Side-chain replacements in a nanobody against a DUF2314 protein

The target, a DUF2314 domain-containing protein or one domain of it: MTELPPGFRQIRLELAREKGHPEGARNFGYSFVAPLDESGHIDPALWAKHRDACRVLRFRPDEADESGHLVRRPGGSWAFRYDIHGSDDDEAGYRFGEEKFDVGEYVSIREDEDEIHTFRVVSVESLR

The starting nanobody: EVQLVESGGGLVQAGGSLRLSCVASGIPLEYSILAWYRQPPGNERDWVATIFLLLKVYADSVKGRFTVSRDNAKNTLYLQMNSLEPEDTATYYCWDSTAKIWGQGTLVTVSS

Predicted complex (target, then binder):
Amino acid sequence: MTELPPGFRQIRLELAREKGHPEGARNFGYSFVAPLDESGHIDPALWAKHRDACRVLRFRPDEADESGHLVRRPGGSWAFRYDIHGSDDDEAGYRFGEEKFDVGEYVSIREDEDEIHTFRVVSVESLR
Amino acid sequence: EVQLVESGGGLVQAGGSLRLSCVASGIPLEYSILAWYRQPPGNERDWVATIFLLLKVYADSVKGRFTVSRDNAKNTLYLQMNSLEPEDTATYYCWDSTAKIWGQGTLVTVSS
Repeated sequence: MTELPPGFRQIRLELAREKGHPEGARNFGYSFVAPLDESGHIDPALWAKHRDACRVLRFRPDEADESGHLVRRPGGSWAFRYDIHGSDDDEAGYRFGEEKFDVGEYVSIREDEDEIHTFRVVSVESLR
Repeated sequence: EVQLVESGGGLVQAGGSLRLSCVASGIPLEYSILAWYRQPPGNERDWVATIFLLLKVYADSVKGRFTVSRDNAKNTLYLQMNSLEPEDTATYYCWDSTAKIWGQGTLVTVSS
């Protein structure tokens, strides 16, 4: 195994303000690893070469954390697929589009069929 | 095949320190989401700490006293335990979320 090339970041997302969370929530979100291009979007070629490193940790208040990995969907969108779902159900992953991951940007993630939440990018840390 | 082996447990007096090690083979630990759990005698396995690259999180009961770390060159996960209390007595396990495997555990006994 070789070290990751430049461009890999550990990204933290925290729940943005919404009904029920008027100041957002720091313990409601994700931490994940992805290669970002200069525009702050996930680089699909580097992702494809280093899939095993592109892990995600999902955290929620009053729930056990879930771990998984970043996957690319047909059509070019992204999802988090969690280890506990071990099934072949593609809809078990949480989905998002081609978002920009710079601190202060917002990312909408569909977490269930009926539930979309917006998260704020709170950190983007270089792994080198 | 993936294997985790814990070591470093033993008998220690209250207020003392121990460092536990978890050596992995068959998978590099660097990019894994790794955790320490502990099982007190007669009780369920409780989460202690998680490490995921730059992220380290701790159970409230150990925050400030325990530190999780990783040495990538040795493919080893550590748990530094300071200011030990009798309530920390347990078998400590490492967990790798990628391989979904546990180590065999290492017993820590804290005497008063």

The site lay mainly on the target's strands, with hydrophobic Phe32, Val33, Val56 and Leu57 among polar Gln10, Ser31, Arg55, Ser67 and Glu125. Loops added Leu127 and several acidic residues, including Asp65 and Asp83. Numbering runs sequentially along each chain, without an antibody scheme. Every structure and binding effect here is a computed prediction, with no measurement behind it. Each mutant was built from and compared with the baseline, the best design up to that point.

The first mutant changed the binder's Leu54 to Phe, in CDR2. The leucine lay against the target's Glu125 and Leu127, and its backbone hydrogen-bonded to Gln10. The replacement was predicted to make binding much weaker. No reliable pose emerged, so there were no contacts to explain the loss.

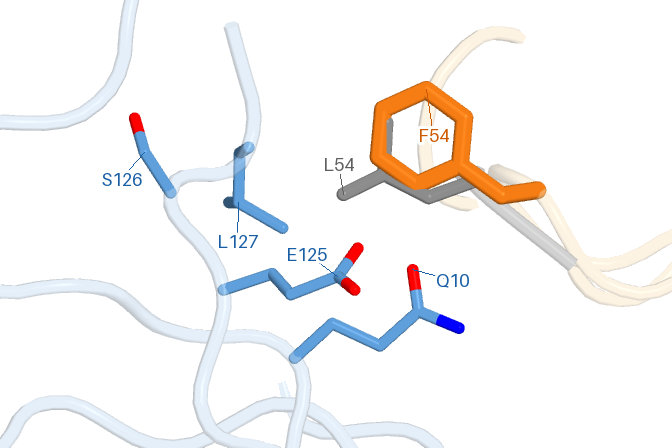
Leu54 to Phe near Gln10, Glu125 and Leu127, with the old side chain gray, the new one orange and target residues blue. In every panel, a dashed line is a polar contact in that particular model; the discussion ignores those that don't recur across predictions.

Next came Phe52 to Trp with Leu53 to Val, both in CDR2. Phe52 made a backbone hydrogen bond to the target's Gln10 and covered Ser31 to Val33 and Arg55 to Leu57, while Leu53 touched Val33 and Leu127. The bottom line was poorer predicted binding. The pose shifted, Trp52 lacked the hydrogen bond, Val53 only grazed Leu57, and the binder's Ile33 left Arg55 and Leu57. The shorter, branched valine may have seated the loop badly, though it was not tested alone.

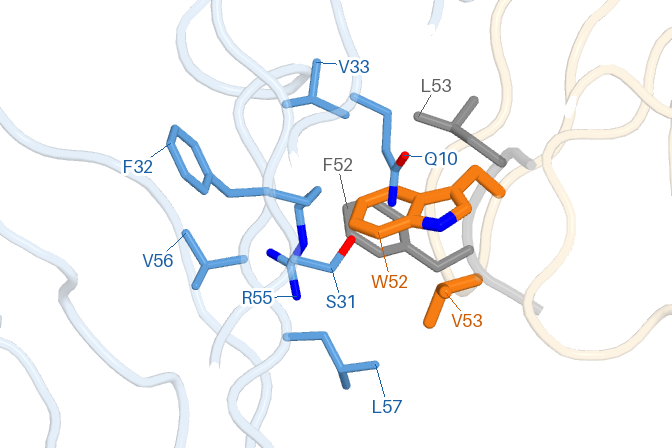
Phe52 to Trp and Leu53 to Val, with the target's Gln10, Val33, Arg55 and Leu57.

Another mutant combined Tyr31 to Leu and Ile33 to Trp in CDR1 with Thr98 to Val and Lys100 to His in CDR3. Tyr31 had touched the target's Leu4 and Ala53, and Ile33 its Arg55, Leu57 and Ser67. Thr98 hydrogen-bonded to Arg55, and Lys100 to the backbone of Asp83. This was a large predicted regression from the baseline, with no dependable pose. Crowding at 33 or the lost hydroxyl at 98 could have contributed, but the four effects were inseparable.

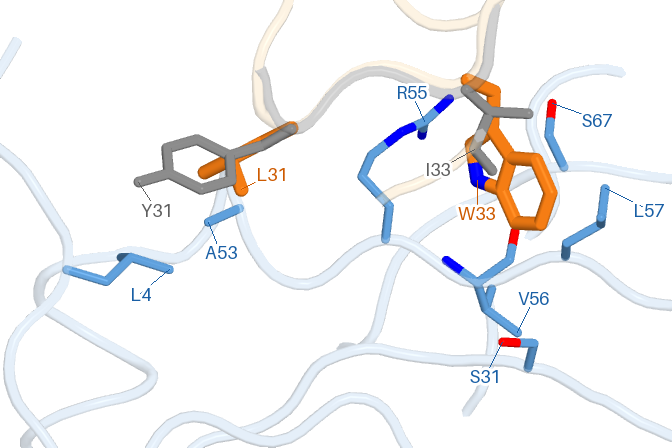
Ile33 to Trp and Tyr31 to Leu, laid onto the earlier pose near the target's Leu4, Arg55, Leu57 and Ser67.

Phe52 to Tyr was then paired with Lys100 to Tyr, altering the ring over the target's Val33 and Leu57 and the lysine that reached Asp83. Together they made modelled binding much weaker, and the binder could not be placed with confidence. Burying a hydroxyl at 52 without a partner would be costly, although Tyr100 might equally have been responsible.

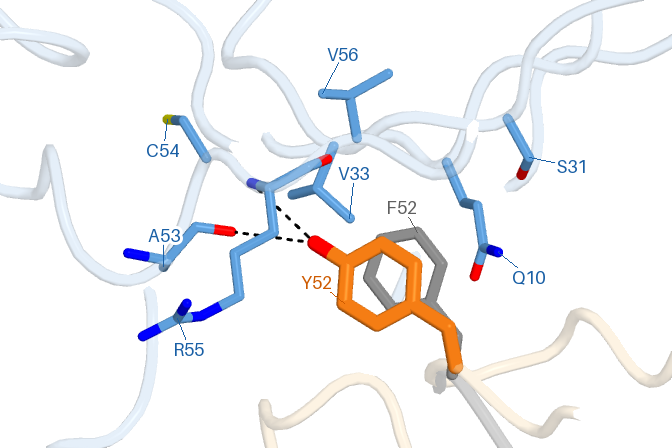
Phe52 to Tyr among the target's Ser31, Val33, Arg55 and Val56.

Pro28 to Ala, in CDR1, came with Lys100 to Asn. The proline had rested on the target's Met1, and the lysine on Asp83. The net result was improved predicted binding, and this became the baseline. Ala28 only brushed Met1 and Asn100 had no lasting partner, so the contacts did not explain the gain. The two original contacts were apparently dispensable.

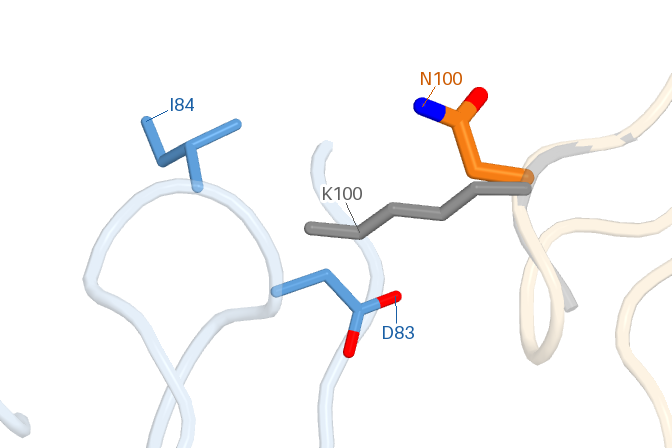
Lys100 to Asn beside the target's Asp83 and Ile84.

On that background, Leu54 to Phe was combined with Asn100 to Arg. Leu54 still met the target's Gln10, Glu125 and Leu127, while Asn100 held nothing steadily. Against the baseline, the prediction was a steep step down. As with the earlier Phe54 mutant, no trustworthy pose was found, which suggested that the ring was hard to accommodate in the loop as it then stood.

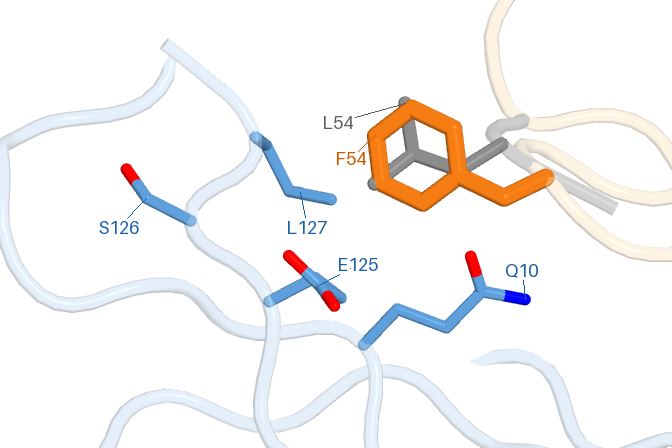
Leu54 to Phe beside the target's Gln10, Glu125 and Leu127.

The following mutant changed Leu55 to Phe and Val57 to Asn in CDR2. Leu55 had only skimmed the target's Gln10, Arg12, Ser31 and Leu57, and Val57 had no regular contact. The pair made predicted binding stronger and was kept. Phe55 settled against Ser31, Leu57, Phe59 and Asp65, and Asn57 hydrogen-bonded to Asp65. The binder's Trp47 and Thr50 also gained contacts, though Tyr31 and Phe52 lost some. The ring probably filled space the leucine had left open while the amide gave the carboxylate a donor, but their shares are unknown.

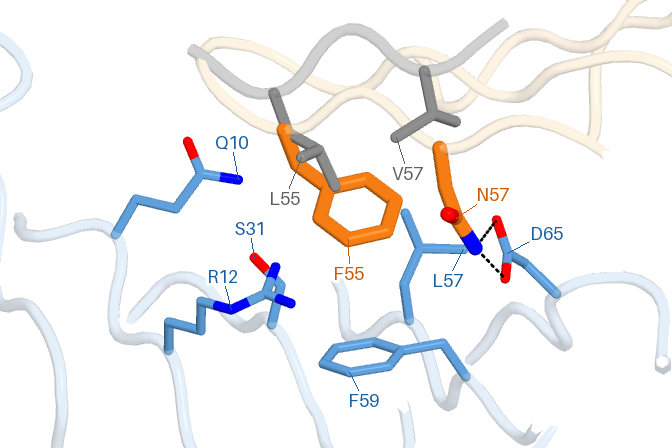
Leu55 to Phe and Val57 to Asn, with the target's Ser31, Leu57, Phe59 and Asp65.

Ala28 to Ile, Phe52 to Trp, Leu54 to Gly and Ser97 to Ala were tried together. By now Ala28 had no steady contact, Phe52 lay on the target's Val33, Arg55 and Leu57, Leu54 lay on Glu125, and Ser97 in CDR3 hydrogen-bonded to Arg55. On balance, computed binding was poorer. Ile28 found no partner. Trp52 spread onto Ser31, Phe32 and Val56, but Gly54 kept only the backbone bond to Gln10 and Ala97 lost its hydrogen bond. Those losses plausibly outweighed any benefit from the larger ring.

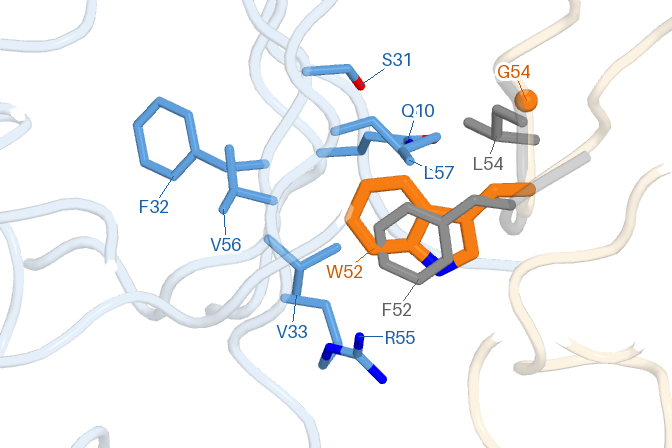
Phe52 to Trp and Leu54 to Gly, with the target's Gln10, Phe32, Val33 and Arg55.

Ser97 to Ala was then made alone, removing the hydroxyl that bonded to the target's Arg55. It fell far below the baseline in the prediction. Ala97 made only glancing contact with Arg55, Ser67 and Asp83. Since the two residues differ by one oxygen, the serine's hydrogen bonding was very likely important.

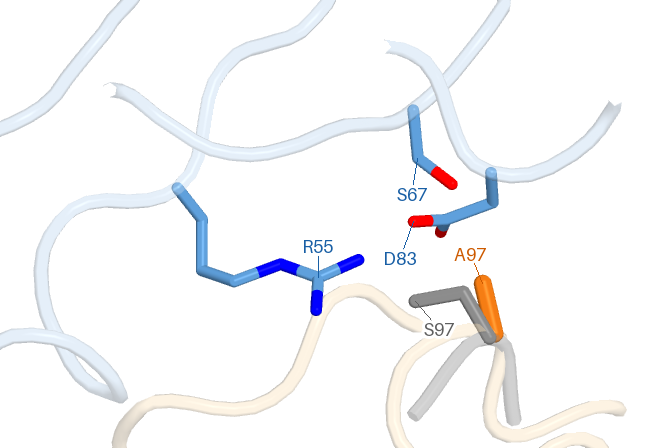
Ser97 to Ala near the target's Arg55, Ser67 and Asp83.

Ile33 to Trp returned alongside Thr50 to Met, in CDR2. Ile33 sat against the target's Arg55, Leu57 and Ser67, while Thr50 touched Leu57 and hydrogen-bonded to Asp65. These replacements were predicted to weaken binding greatly, and no convincing pose remained. Both added bulk near Leu57, and methionine cannot stand in for a hydroxyl donor, so crowding and a lost bond were both possible causes.

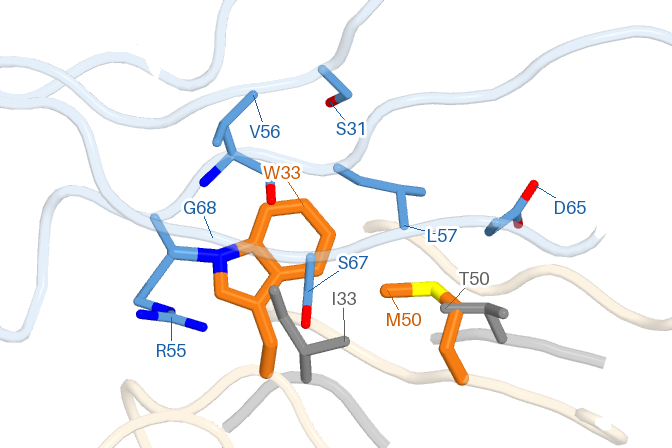
Ile33 to Trp and Thr50 to Met, with the target's Arg55, Leu57, Asp65 and Ser67.

The next pair was Ala28 to Thr, at a position without a steady partner, and Leu54 to Gly, which removed the side chain lying on the target's Glu125. The upshot was much poorer predicted binding. Thr28 scarcely reached Met1, and Gly54 retained just its backbone bond to Gln10. New contacts from the binder's Phe52 to Phe32 and Leu53 to Gln10 evidently did not compensate.

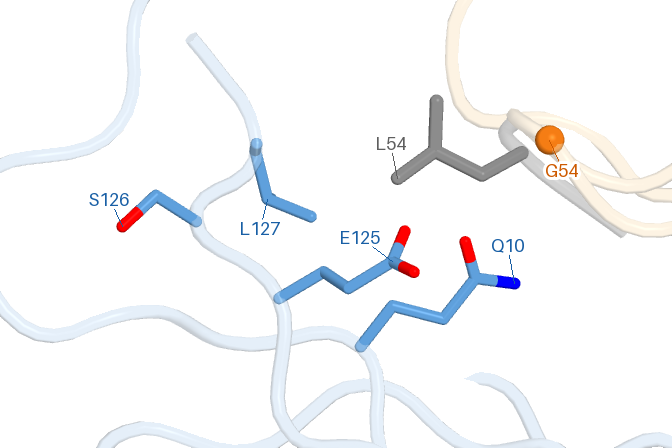
Leu54 to Gly, with the target's Gln10, Glu125 and Leu127.

Leu54 to Gly by itself isolated the side chain that touched Glu125. It was a large predicted regression from the baseline. The backbone bond to Gln10 survived, and the binder's Leu53 and Phe55 picked up Gln10 and Arg12. Glycine probably cost both side-chain packing and loop rigidity.

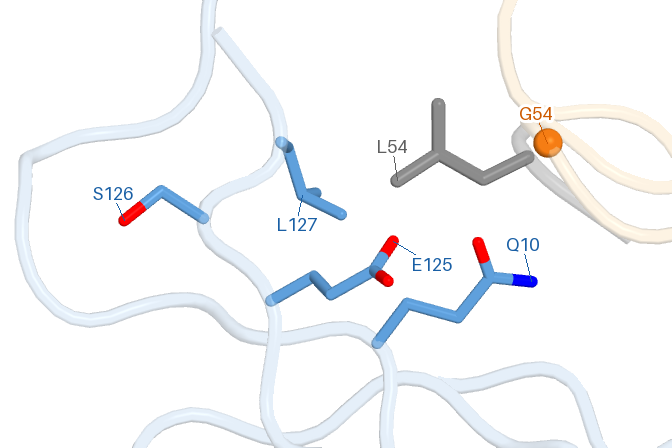
Leu54 to Gly alone, beside the target's Gln10 and Glu125 to Leu127.

Leu54 to Gln put a polar group of similar size where the leucine met the target's Glu125. It made modelled binding much weaker. Gln54 kept the backbone bond and still lay against Glu125, while the binder's Leu53 gained Gln10 and lost Leu127. Occupying the space seemed insufficient, pointing to a preference for a nonpolar side chain.

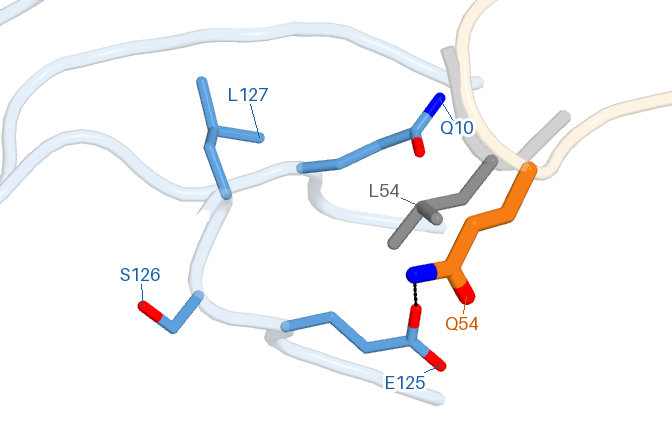
Leu54 to Gln against the target's Gln10, Glu125 and Leu127.

Leu54 to Ser offered the same Glu125 contact a small hydroxyl. The bottom line was poorer predicted binding, though by less than with glycine or glutamine. Ser54 added hydrogen bonds to Gln10 and Glu125, and the binder's Tyr31, Phe52 and Leu53 each gained a contact. The new bonds may have repaid part of the lost hydrophobic packing.

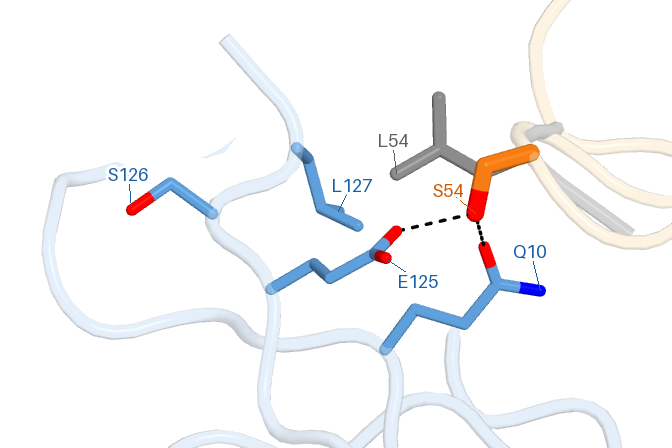
Leu54 to Ser, with the target's Gln10, Glu125 and Leu127.

Phe52 to Trp was then made singly, enlarging the ring on the target's Val33, Arg55 and Leu57. It was a predicted improvement on the baseline and was carried forward. Trp52 preserved the backbone bond to Gln10 and extended onto Phe32 and Val56. The binder's Leu53 gained Gln10, while Tyr31, Ile33 and Thr50 each shed a contact. The indole probably covered this largely hydrophobic patch better, suggesting that the earlier Trp52 mutants suffered from their other replacements or their background.

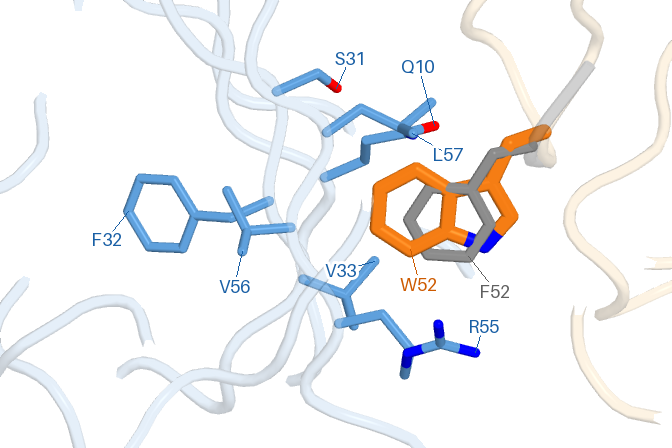
Phe52 to Trp over the target's Phe32, Val33, Arg55, Val56 and Leu57.

Tyr31 to Leu was paired with Thr50 to Tyr. Tyr31 by then only grazed the target's Met1, whereas Thr50 hydrogen-bonded to Asp65. The pair was predicted to make binding far weaker and gave no credible pose. Tyrosine would carry its hydroxyl much farther out than threonine and might crowd Asp65, but Leu31 could not be excluded.

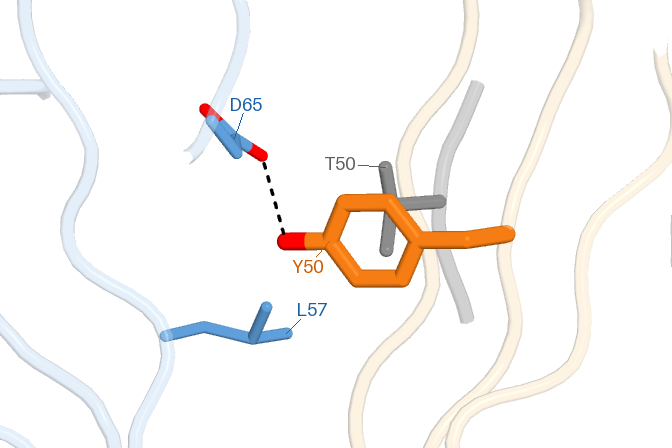
Thr50 to Tyr beside the target's Leu57 and Asp65.

Leu54 to Phe was also combined with Lys56 to Ile, Thr98 to Asp and Asn100 to Arg. Leu54 still met the target's Gln10 and Glu125, Thr98 now only brushed Arg55, and Lys56 and Asn100 had no steady partners. The result was improved predicted binding and a new baseline. Phe54 kept the backbone bond and lay against both Glu125 and Leu127, and Asp98 formed a salt bridge with Arg55. Ile56 made no lasting contact and Arg100 just reached Asp83. The charge pair and added packing were plausible contributors, though neither was isolated. Phe54's earlier losses suggest that it depended on the remodelled CDR2 or on Asp98.

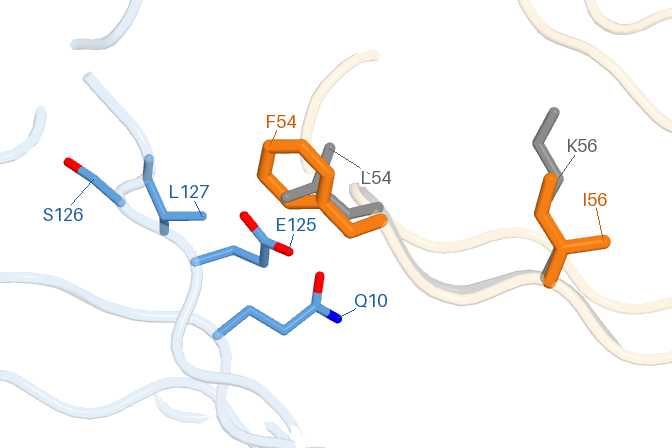
Leu54 to Phe and Lys56 to Ile, with the target's Gln10, Glu125 and Leu127.

That mutant was the best overall, with a confidently modelled interface and far stronger predicted binding than the start. It carried Ala28, Trp52, Phe54, Phe55, Ile56, Asn57, Asp98 and Arg100.

Its sequence: EVQLVESGGGLVQAGGSLRLSCVASGIALEYSILAWYRQPPGNERDWVATIWLFFINYADSVKGRFTVSRDNAKNTLYLQMNSLEPEDTATYYCWDSDARIWGQGTLVTVSS

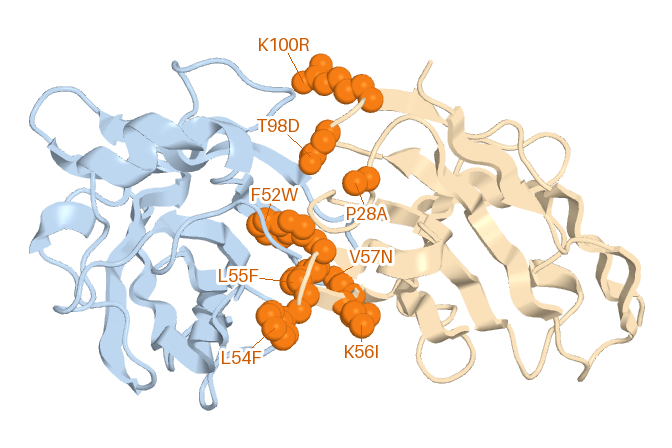
The final complex, with the target pale blue, the binder pale orange and side chains that differ from the start as orange spheres.

The predictions favored a binder whose CDR2 lays large nonpolar side chains across the target's strands. That meant Trp52 over Phe32, Val33, Val56 and Leu57, Phe55 against Leu57 and Phe59, and Leu53 beside Leu127, with backbone bonds from 52 and 54 to Gln10. Position 54 preferred a hydrophobic residue, with phenylalanine favored only in the final combination. Around this core, the best model paired Thr50 and Asn57 with the target's Asp65, Ser97 with Ser67, and Asp98 with Arg55. The binder's Ile33 and Trp47 added packing, while 28 and 100 offered little direct contact.

The predictions argued most clearly against glycine or polar residues at 54 and against losing the hydroxyl at 97. Bulkier residues at 33 or 50, Leu31, Tyr52 and Val53 were disfavored too, though only within combinations. The binder's Asp60 remained close to the target's Asp62, a possible repulsion that no mutant tested.